# Designing an antibody Fv against ribosomal protein uL23

A tyrosine sits on a helix near the N-terminus of Thermus thermophilus uL23, a protein of the large ribosomal subunit. It belongs to a site that combines a largely hydrophobic patch with several basic residues.

Target sequence: MKTAYDVILAPVLSEKAYAGFAEGKYTFWVHPKATKTEIKNAVETAFKVKVVKVNTLHVRGKKKRLGRYLGKRPDRKKAIVQVAPGQKIEALEGLI

Starting Fv: VH: QITLKESGPTLVKPTQTLTLTCTVSGFDVEYYIFHWIRQPPGKALEWLGVIEWDGEKSYNAAFMSRLTITKDNSKNQVVLTMNNMDPVDTATYYCARATFVIRAMQYWGQGTLVTVSS VL: DIQMTQSPSSLSASVGDRVTITCKASQDRIVKLAWYQQKPGKAPKLLIYDASKRFTGVPDRFSGSGYGTDFTFTISSLQPEDIATYFCQQEYKNSATFGQGTKLEIK

Folding the sequences together gives this model.
């Protein structure tokens, strides 16, 4: 990992992930080899928040969208990041 | 260790279709944002289009009828296809990477000159 | 589409001078604005993003400011290696537009 911006790939914008915003929880696709410490530092640097907890999940590769995409997808990693009470990542909340 | 490299034909005849490939190393193209930009000799940068981190595409209105941008995750490549080339399309073509966090174009390929002439 | 107009088109300055380049958007919108440096025969390099944030490794003498339609790029003390063409670039709703460029030369 070279920078915070190489660790955080993209937001996860599902209804479940969006519901977590009220609890200060934000979900990202992250680099597969990123550690919890790297993810914590990356989120704190990128969004100027304090991260109190990071949970990671391995997501197995599967085919994407029937009829539009053929081929094997690589495995992915999600991170659920809990920010300190009273803090928000406004950049994500503006995406809806 | 992050690199982008544009490859494809350097000479194209008018009306032909141009296909340029941006080959990427050091990261997986699936998770990132890729732009195509061109620069006619001695002129300004001209944005062509983007393929977003989720696969959504946006094109410059002046070119949208002629452009297609795709990702090939298995080859770690981003592909530009531009139909009906004309001599005014002679330019250096660049691919560039952005991220969700920093949407500006952080890493650029070296560019490839495409000449359109009979 | 949003048009971006840079001023001046070219500029000649001495080493140590404060250099200012402006970029104006044709529409009053909240945009993400970036500044790039391009040396002859090379690809552009990112200097400033989000109007005012320096990208990693960019010297402190480079800065940006502005919002709405009016944006400013400043080199606080011009160095010989700063000879280049400078471009602004806006992003709005996943679309981008570059300014026409400002060629910077040393007197």
């Amino acid at each position: 990992m070279k920078t915070a911006y190489d660790v955080i790939l993209a937001p996860v914008l599902s209804e479940k992930a969006y519901a977590g915003f009220a609890e200060g929880k934000y979900t990202f696709w992250v680099h597969p080899k990123a550690t919890k410490t790297e993810i914590k530092n990356a989120v704190e640097t990128a969004f100027k928040v304090k991260v109190v907890k990071v949970n990671t999940l391995h997501v197995r590769g599967k085919k994407k969208r029937l009829g539009r995409y053929l081929g094997k997808r690589p495995d992915r990693k999600k991170a659920i990041v809990q920010v300190a009470p009273g803090q928000k990542i406004e950049a994500l909340e503006g995406l809806i | 260790q992050i690199t982008l490299k544009e490859s494809g034909p350097t000479l194209v005849k008018p009306t032909q279709t141009l296909t340029l490939t941006c080959t990427v190393s050091g990261f997986d193209v699936e998770y990132y944002i890729f732009h195509w930009i061109r620069q006619p000799p001695g002129k300004a940068l001209e944005w062509l289009g983007v393929i977003e981190w989720d696969g959504e595409k946006s094109y410059n209105a002046a070119f949208m009828s002629r452009l297609t941008i795709t990702k090939d995750n298995s080859k770690n490549q981003v592909v530009l296809t531009m139909n009906n080339m004309d001599p005014v399309d002679t330019a250096t073509y660049y691919c560039a990477r952005a991220t969700f966090v920093i949407r500006a174009m952080q890493y650029w390929g070296q560019g490839t000159l495409v000449t359109v002439s009979s | 589409d949003i048009q971006m107009t840079q001023s001046p088109s070219s500029l000649s300055a001495s080493v140590g001078d404060r250099v200012t380049i402006t970029c104006k958007a044709s529409q009053d919108r909240i945009v993400k604005l970036a500044w790039y440096q391009q040396k002859p025969g090379k690809a552009p390099k990112l200097l400033i993003y989000d109007a005012s944030k320096r990208f990693t490794g960019v010297p402190d003498r480079f800065s940006g400011s502005g919002y709405g339609t009016d944006f400013t790029f400043t080199i606080s003390s011009l160095q010989p290696e700063d000879i280049a063409t400078y471009f602004c670039q806006q992003e709005y709703k996943n679309s981008a537009t570059f300014g026409q460029g400002t060629k910077l030369e040393i007197k």

All structures and outcomes here were computed, and none was checked by experiment. Numbering is sequential along each chain, and binder residues are marked VH or VL.

At the start, VH F100, V101 and I102 in CDR-H3 covered target Y5, I8, P11, A46 and L92, while VH W53 in CDR-H2 lay against target A10, P11 and L13. In CDR-H1, VH Y31 and Y32 met target R76 and L9. Salt bridges joined VH E30 to target R73 and VH R97 to target D6. Each step mutated the parent sequence, meaning the best design so far.

Step 1. Predicted affinity for VH Y31L/W53V was compromised. The two aromatic side chains had rested on target R76 and on target A10, P11 and L13, and with smaller ones the Fv could not be placed reliably. Lost packing surface is a plausible cause, though neither mutation was tested alone. Both were dropped.

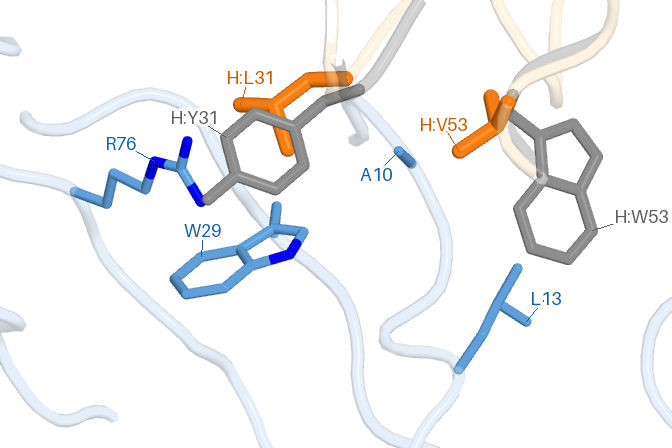
VH Y31L/W53V near target A10, L13, W29 and R76, with the old binder laid onto the new pose, old side chains in gray, new ones in orange and target residues in blue. Dashes in these pictures mark polar contacts in a single prediction; the description keeps to bonds found in a majority of the models.

Step 2. The VL N94R variant showed improved predicted binding. This CDR-L3 position made no consistent contact with the target as either asparagine or arginine. Elsewhere, VH F100 reached target A91, but the contacts do not explain how the arginine helped. The variant became the parent sequence.

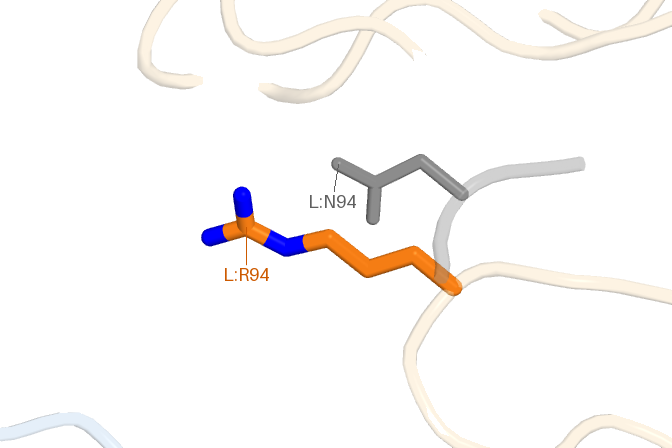
VL N94R, with no target residue close enough to draw.

Step 3. Owing to VH Y31F, the modelled complex strengthened. In the parent sequence, the tyrosine lay against target L9, W29 and R76. Phenylalanine kept those neighbours and added target A10, while VH F100 let go of target A91. Removing the hydroxyl may suit these mostly nonpolar surroundings, since burying a polar group costs energy. The mutation was carried forward.

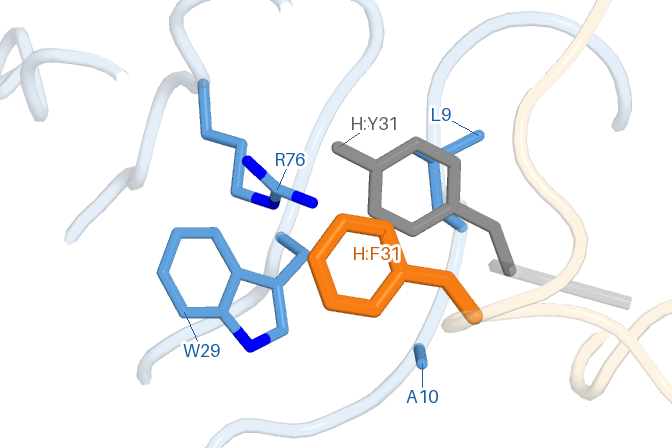
VH Y31F with target L9, A10, W29 and R76.

Step 4. Against the target, VH E52Y/I102L was predicted to perform on par with the parent sequence. In CDR-H2, VH Y52 reached target L95, where the glutamate had had no regular partner, and VH L102 stayed on target Y5. VH W53 gained a hydrogen bond to the backbone of target P11. However, VH E30 lost its salt bridge to target R73, and VH K75 approached the similarly charged target R68. Gains and losses may have cancelled, and the pair was not kept.

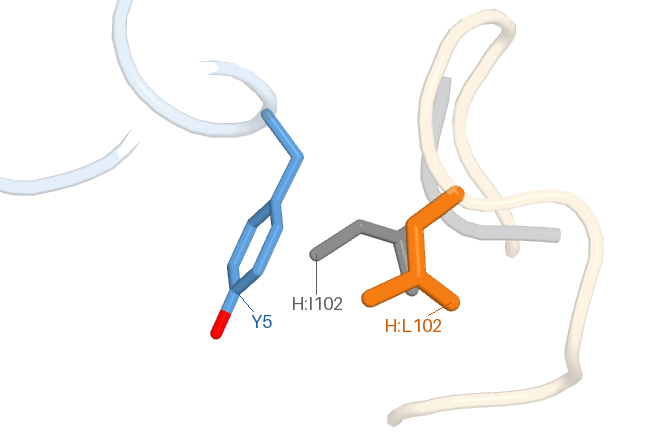
VH I102L beside target Y5.

Step 5. VH T99Q probably left the Fv binding just as tightly, according to the prediction. This CDR-H3 threonine had only grazed target Y5, whereas the longer glutamine hydrogen-bonded to the backbone of target Y5 and I8. Those bonds may have only repaid the cost of taking the amide out of water, and VH D28 also lost contact with target P74. The parent sequence stood.

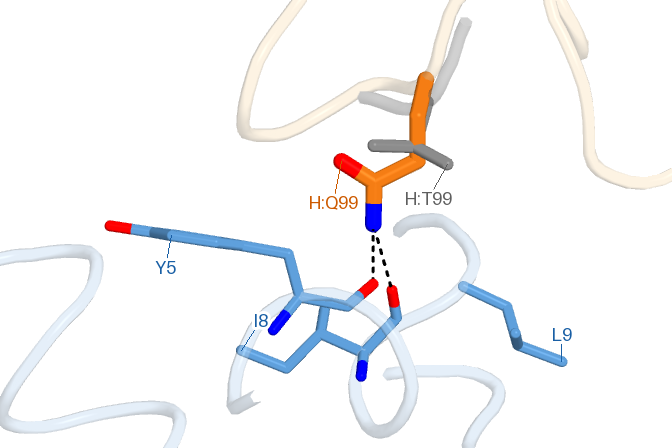
VH T99Q with target Y5, I8 and L9.

Step 6. Computed affinity for VH F31Y/G55D fell. The restored tyrosine kept the ring's packing and added a hydrogen bond to target R76, while VH position 55 in CDR-H2 made no lasting contact before or after. The decline agrees with the preference for phenylalanine in step 3, but replacing a flexible glycine could also have strained its loop. Neither mutation was retained.

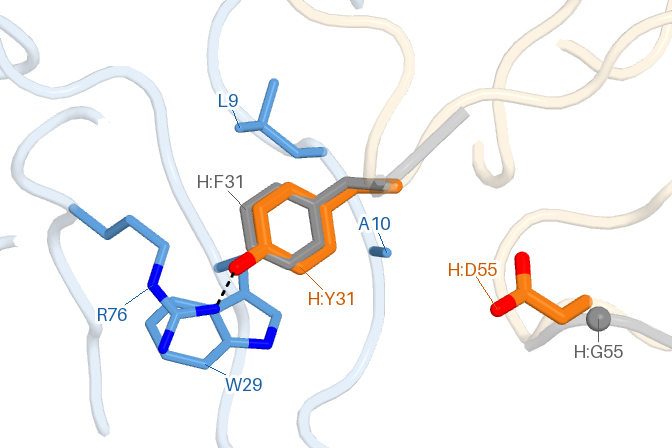
VH F31Y/G55D with target L9, A10, W29 and R76.

Step 7. The VH W53F variant showed essentially unchanged predicted binding. The smaller ring still covered target A10 and P11, trading target L95 for L13, and VH E30 swapped its salt bridge with target R73 for one with target K63. A single aromatic ring appeared sufficient here, but it offered no advantage, so tryptophan stayed.

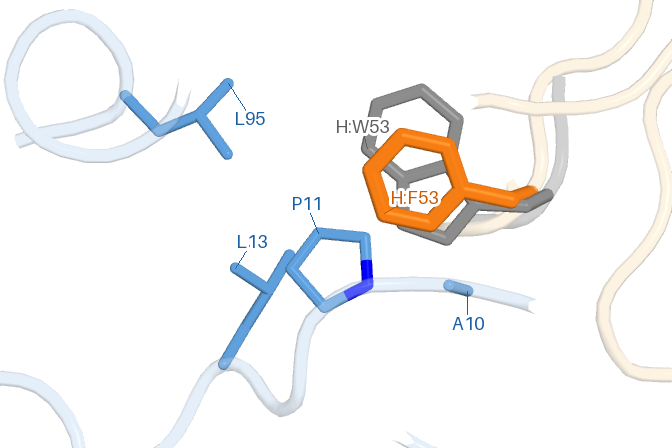
VH W53F with target A10, P11, L13 and L95.

Step 8. With VH I102V, the modelled complex held together about as before. Valine is one carbon smaller than isoleucine, yet it still leaned on target Y5, suggesting that this contact tolerates some variation in aliphatic size. New contacts from VH F27 to target M1, K2 and H31 came with no net benefit, and the mutation was set aside.

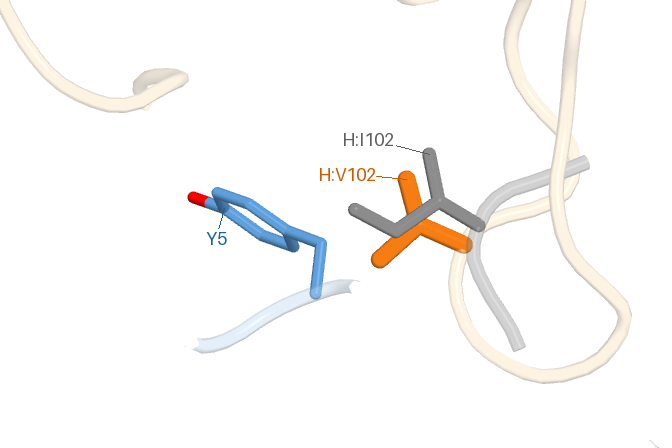
VH I102V beside target Y5.

Step 9. Against the target, VL F55Y was predicted to do about as well as the parent sequence. Neither ring at this CDR-L2 position engaged the target consistently, so the added hydroxyl had no evident partner there. VH Q1 gained hydrogen bonds to target T3 and A4, while VH I102 slipped off target Y5. Phenylalanine remained.

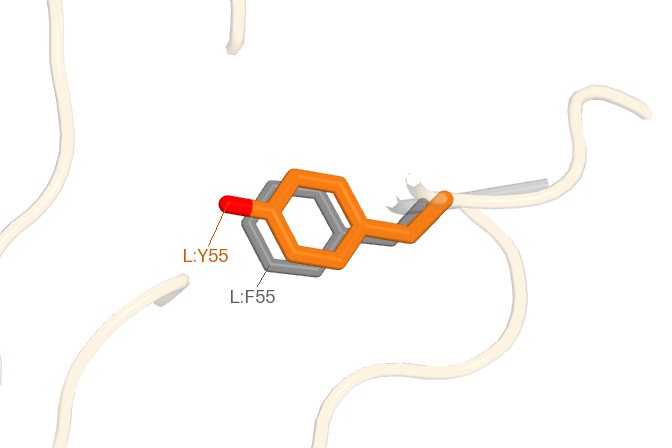
VL F55Y, with no target residue close enough to draw.

Step 10. VH T99W was expected to leave the Fv binding about as tightly. Where threonine had brushed target Y5, tryptophan pressed against target A4 and Y5 and hydrogen-bonded to the backbone of target I8 and L9. The Fv shifted, however, and VH F100 lost target L92 and L95. Making room for the large ring may have cost as much as it gained. It was not adopted.

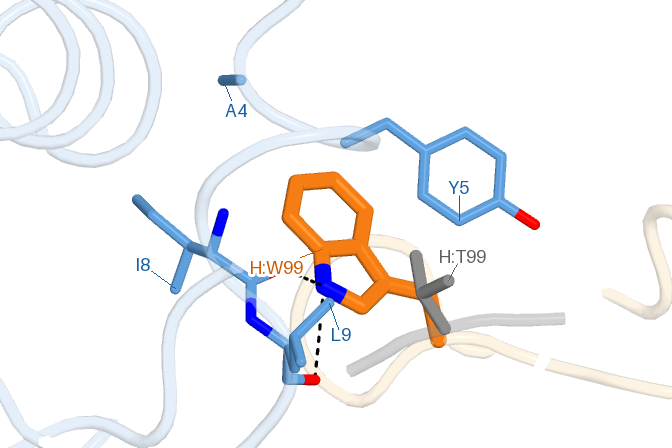
VH T99W with target A4, Y5, I8 and L9.

Step 11. Predicted affinity for VH W53V/V101F was severely compromised. VH W53 had covered target A10, P11 and L95, and VH V101 had fitted against target Y5 and I8, but the variant had no dependable binding orientation. VH W53V also featured in step 1, which casts suspicion on losing that ring, although crowding by VH F101 could have contributed. The pair was discarded.

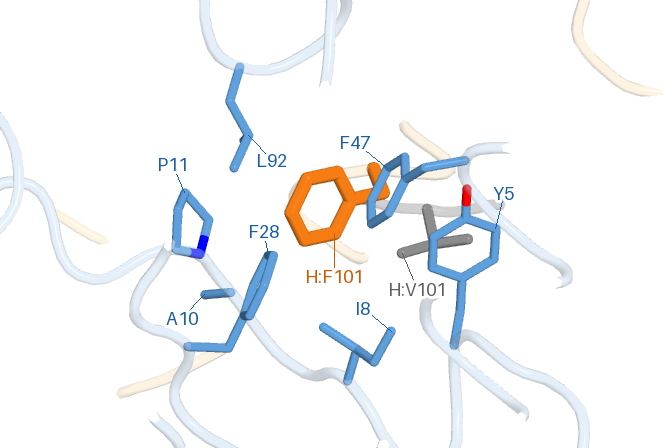
VH V101F with target Y5, I8, A10, P11, F28, F47 and L92.

Step 12. The VH E30Q variant showed reduced predicted binding. Glutamate had formed salt bridges with target R73 and R76, whereas glutamine only skimmed target R76. Because the two side chains are similar in size, the missing negative charge is the likely explanation. Glutamate was kept.

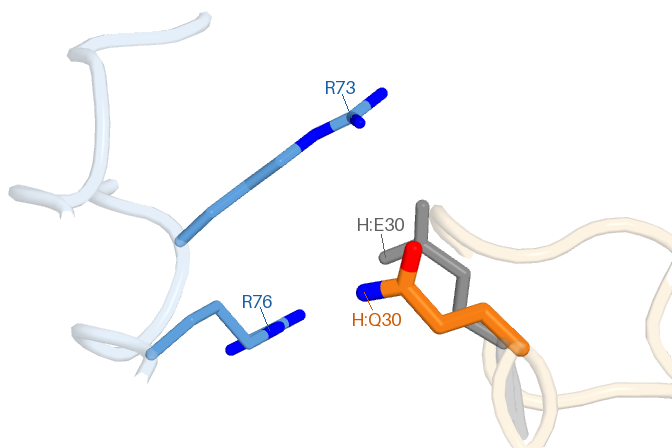
VH E30Q with target R73 and R76.

Step 13. Owing to VH T99Q/I102L, the modelled complex grew stronger. Glutamine replaced threonine's glancing contact with hydrogen bonds to the backbone of target Y5 and I8, and this time also lay against target Y5. Leucine held the same tyrosine that isoleucine had. VH D28 exchanged target P74 for a salt bridge with target K64, and VL T56 hydrogen-bonded to target Y5. Neither mutation had brought a gain in steps 4 and 5, so they may cooperate, though leucine was never tested alone. Both were carried forward.

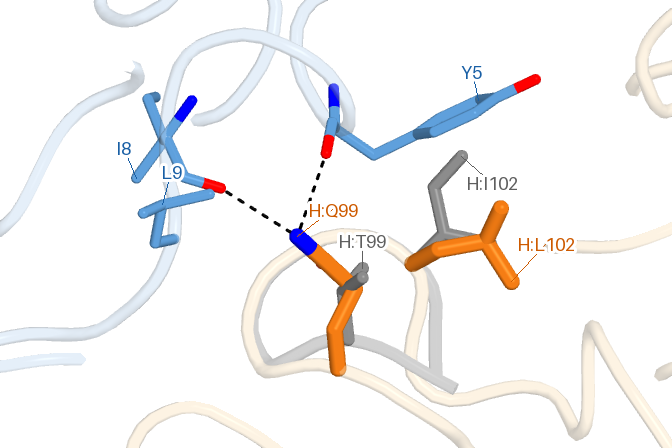
VH T99Q/I102L with target Y5, I8 and L9.

Step 14. Against the target, VH F100I/VL F55Y was predicted to perform far worse than the parent sequence. VH F100 had nestled among target P11, F47, L92 and L95, and VL F55 by now touched target Y5. The variant could not be positioned with any certainty. Since VL F55Y was tolerated in step 9, losing the VH ring is the likelier cause, but the newer VL contact leaves room for doubt. Both mutations were rejected.

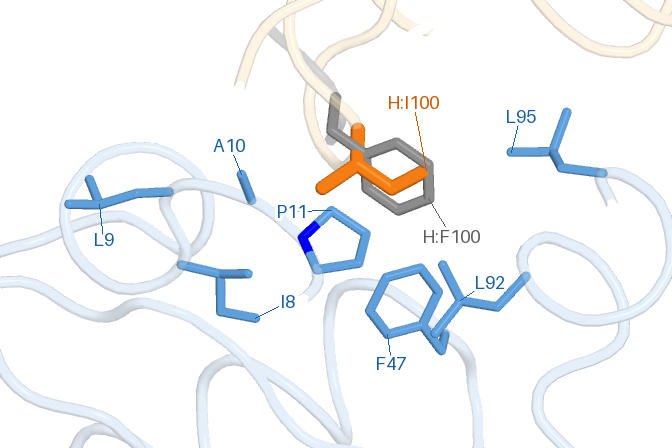
VH F100I with target I8, L9, A10, P11, F47, L92 and L95.

The best design was that of step 13, carrying VH Y31F/T99Q/I102L and VL N94R. Its predicted binding was far better than that of the starting Fv, although confidence in the modelled interface was only moderate.

Final Fv: VH: QITLKESGPTLVKPTQTLTLTCTVSGFDVEFYIFHWIRQPPGKALEWLGVIEWDGEKSYNAAFMSRLTITKDNSKNQVVLTMNNMDPVDTATYYCARAQFVLRAMQYWGQGTLVTVSS VL: DIQMTQSPSSLSASVGDRVTITCKASQDRIVKLAWYQQKPGKAPKLLIYDASKRFTGVPDRFSGSGYGTDFTFTISSLQPEDIATYFCQQEYKRSATFGQGTKLEIK

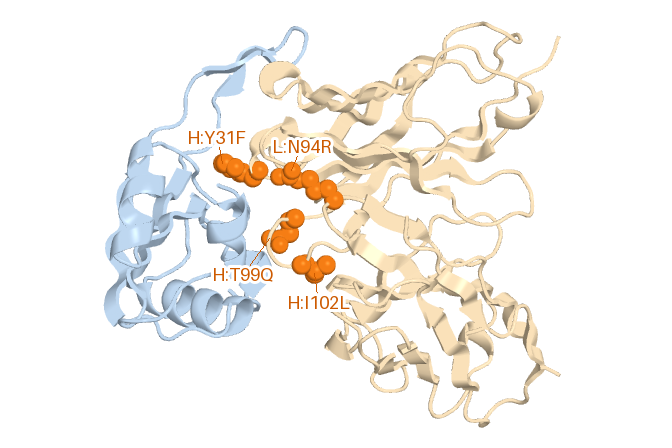
The whole final complex, with the target in pale blue, the binder in pale orange and side chains that differ from the start as orange spheres.

For this target, the predictions favored aromatic rings over the hydrophobic patch: phenylalanine at VH 31 against target L9, W29 and R76, tryptophan or phenylalanine at VH 53 over target A10 and P11, and phenylalanine at VH 100 among target P11, F47, L92 and L95. Around target Y5, they favored glutamine at VH 99 to bond with the backbone, together with leucine at VH 102, a compact valine at VH 101 and support from VL Y49, F55 and T56. Target R73 and R76 called for a negative charge at VH 30, and arginine at VL 94 helped for reasons that remained unclear.

The changes to avoid were neutralizing VH E30 and, judging from paired mutations only, replacing the rings at VH 31, 53 or 100 with smaller aliphatic side chains. Extra bulk or extra hydrogen bonds did not reliably improve predicted binding.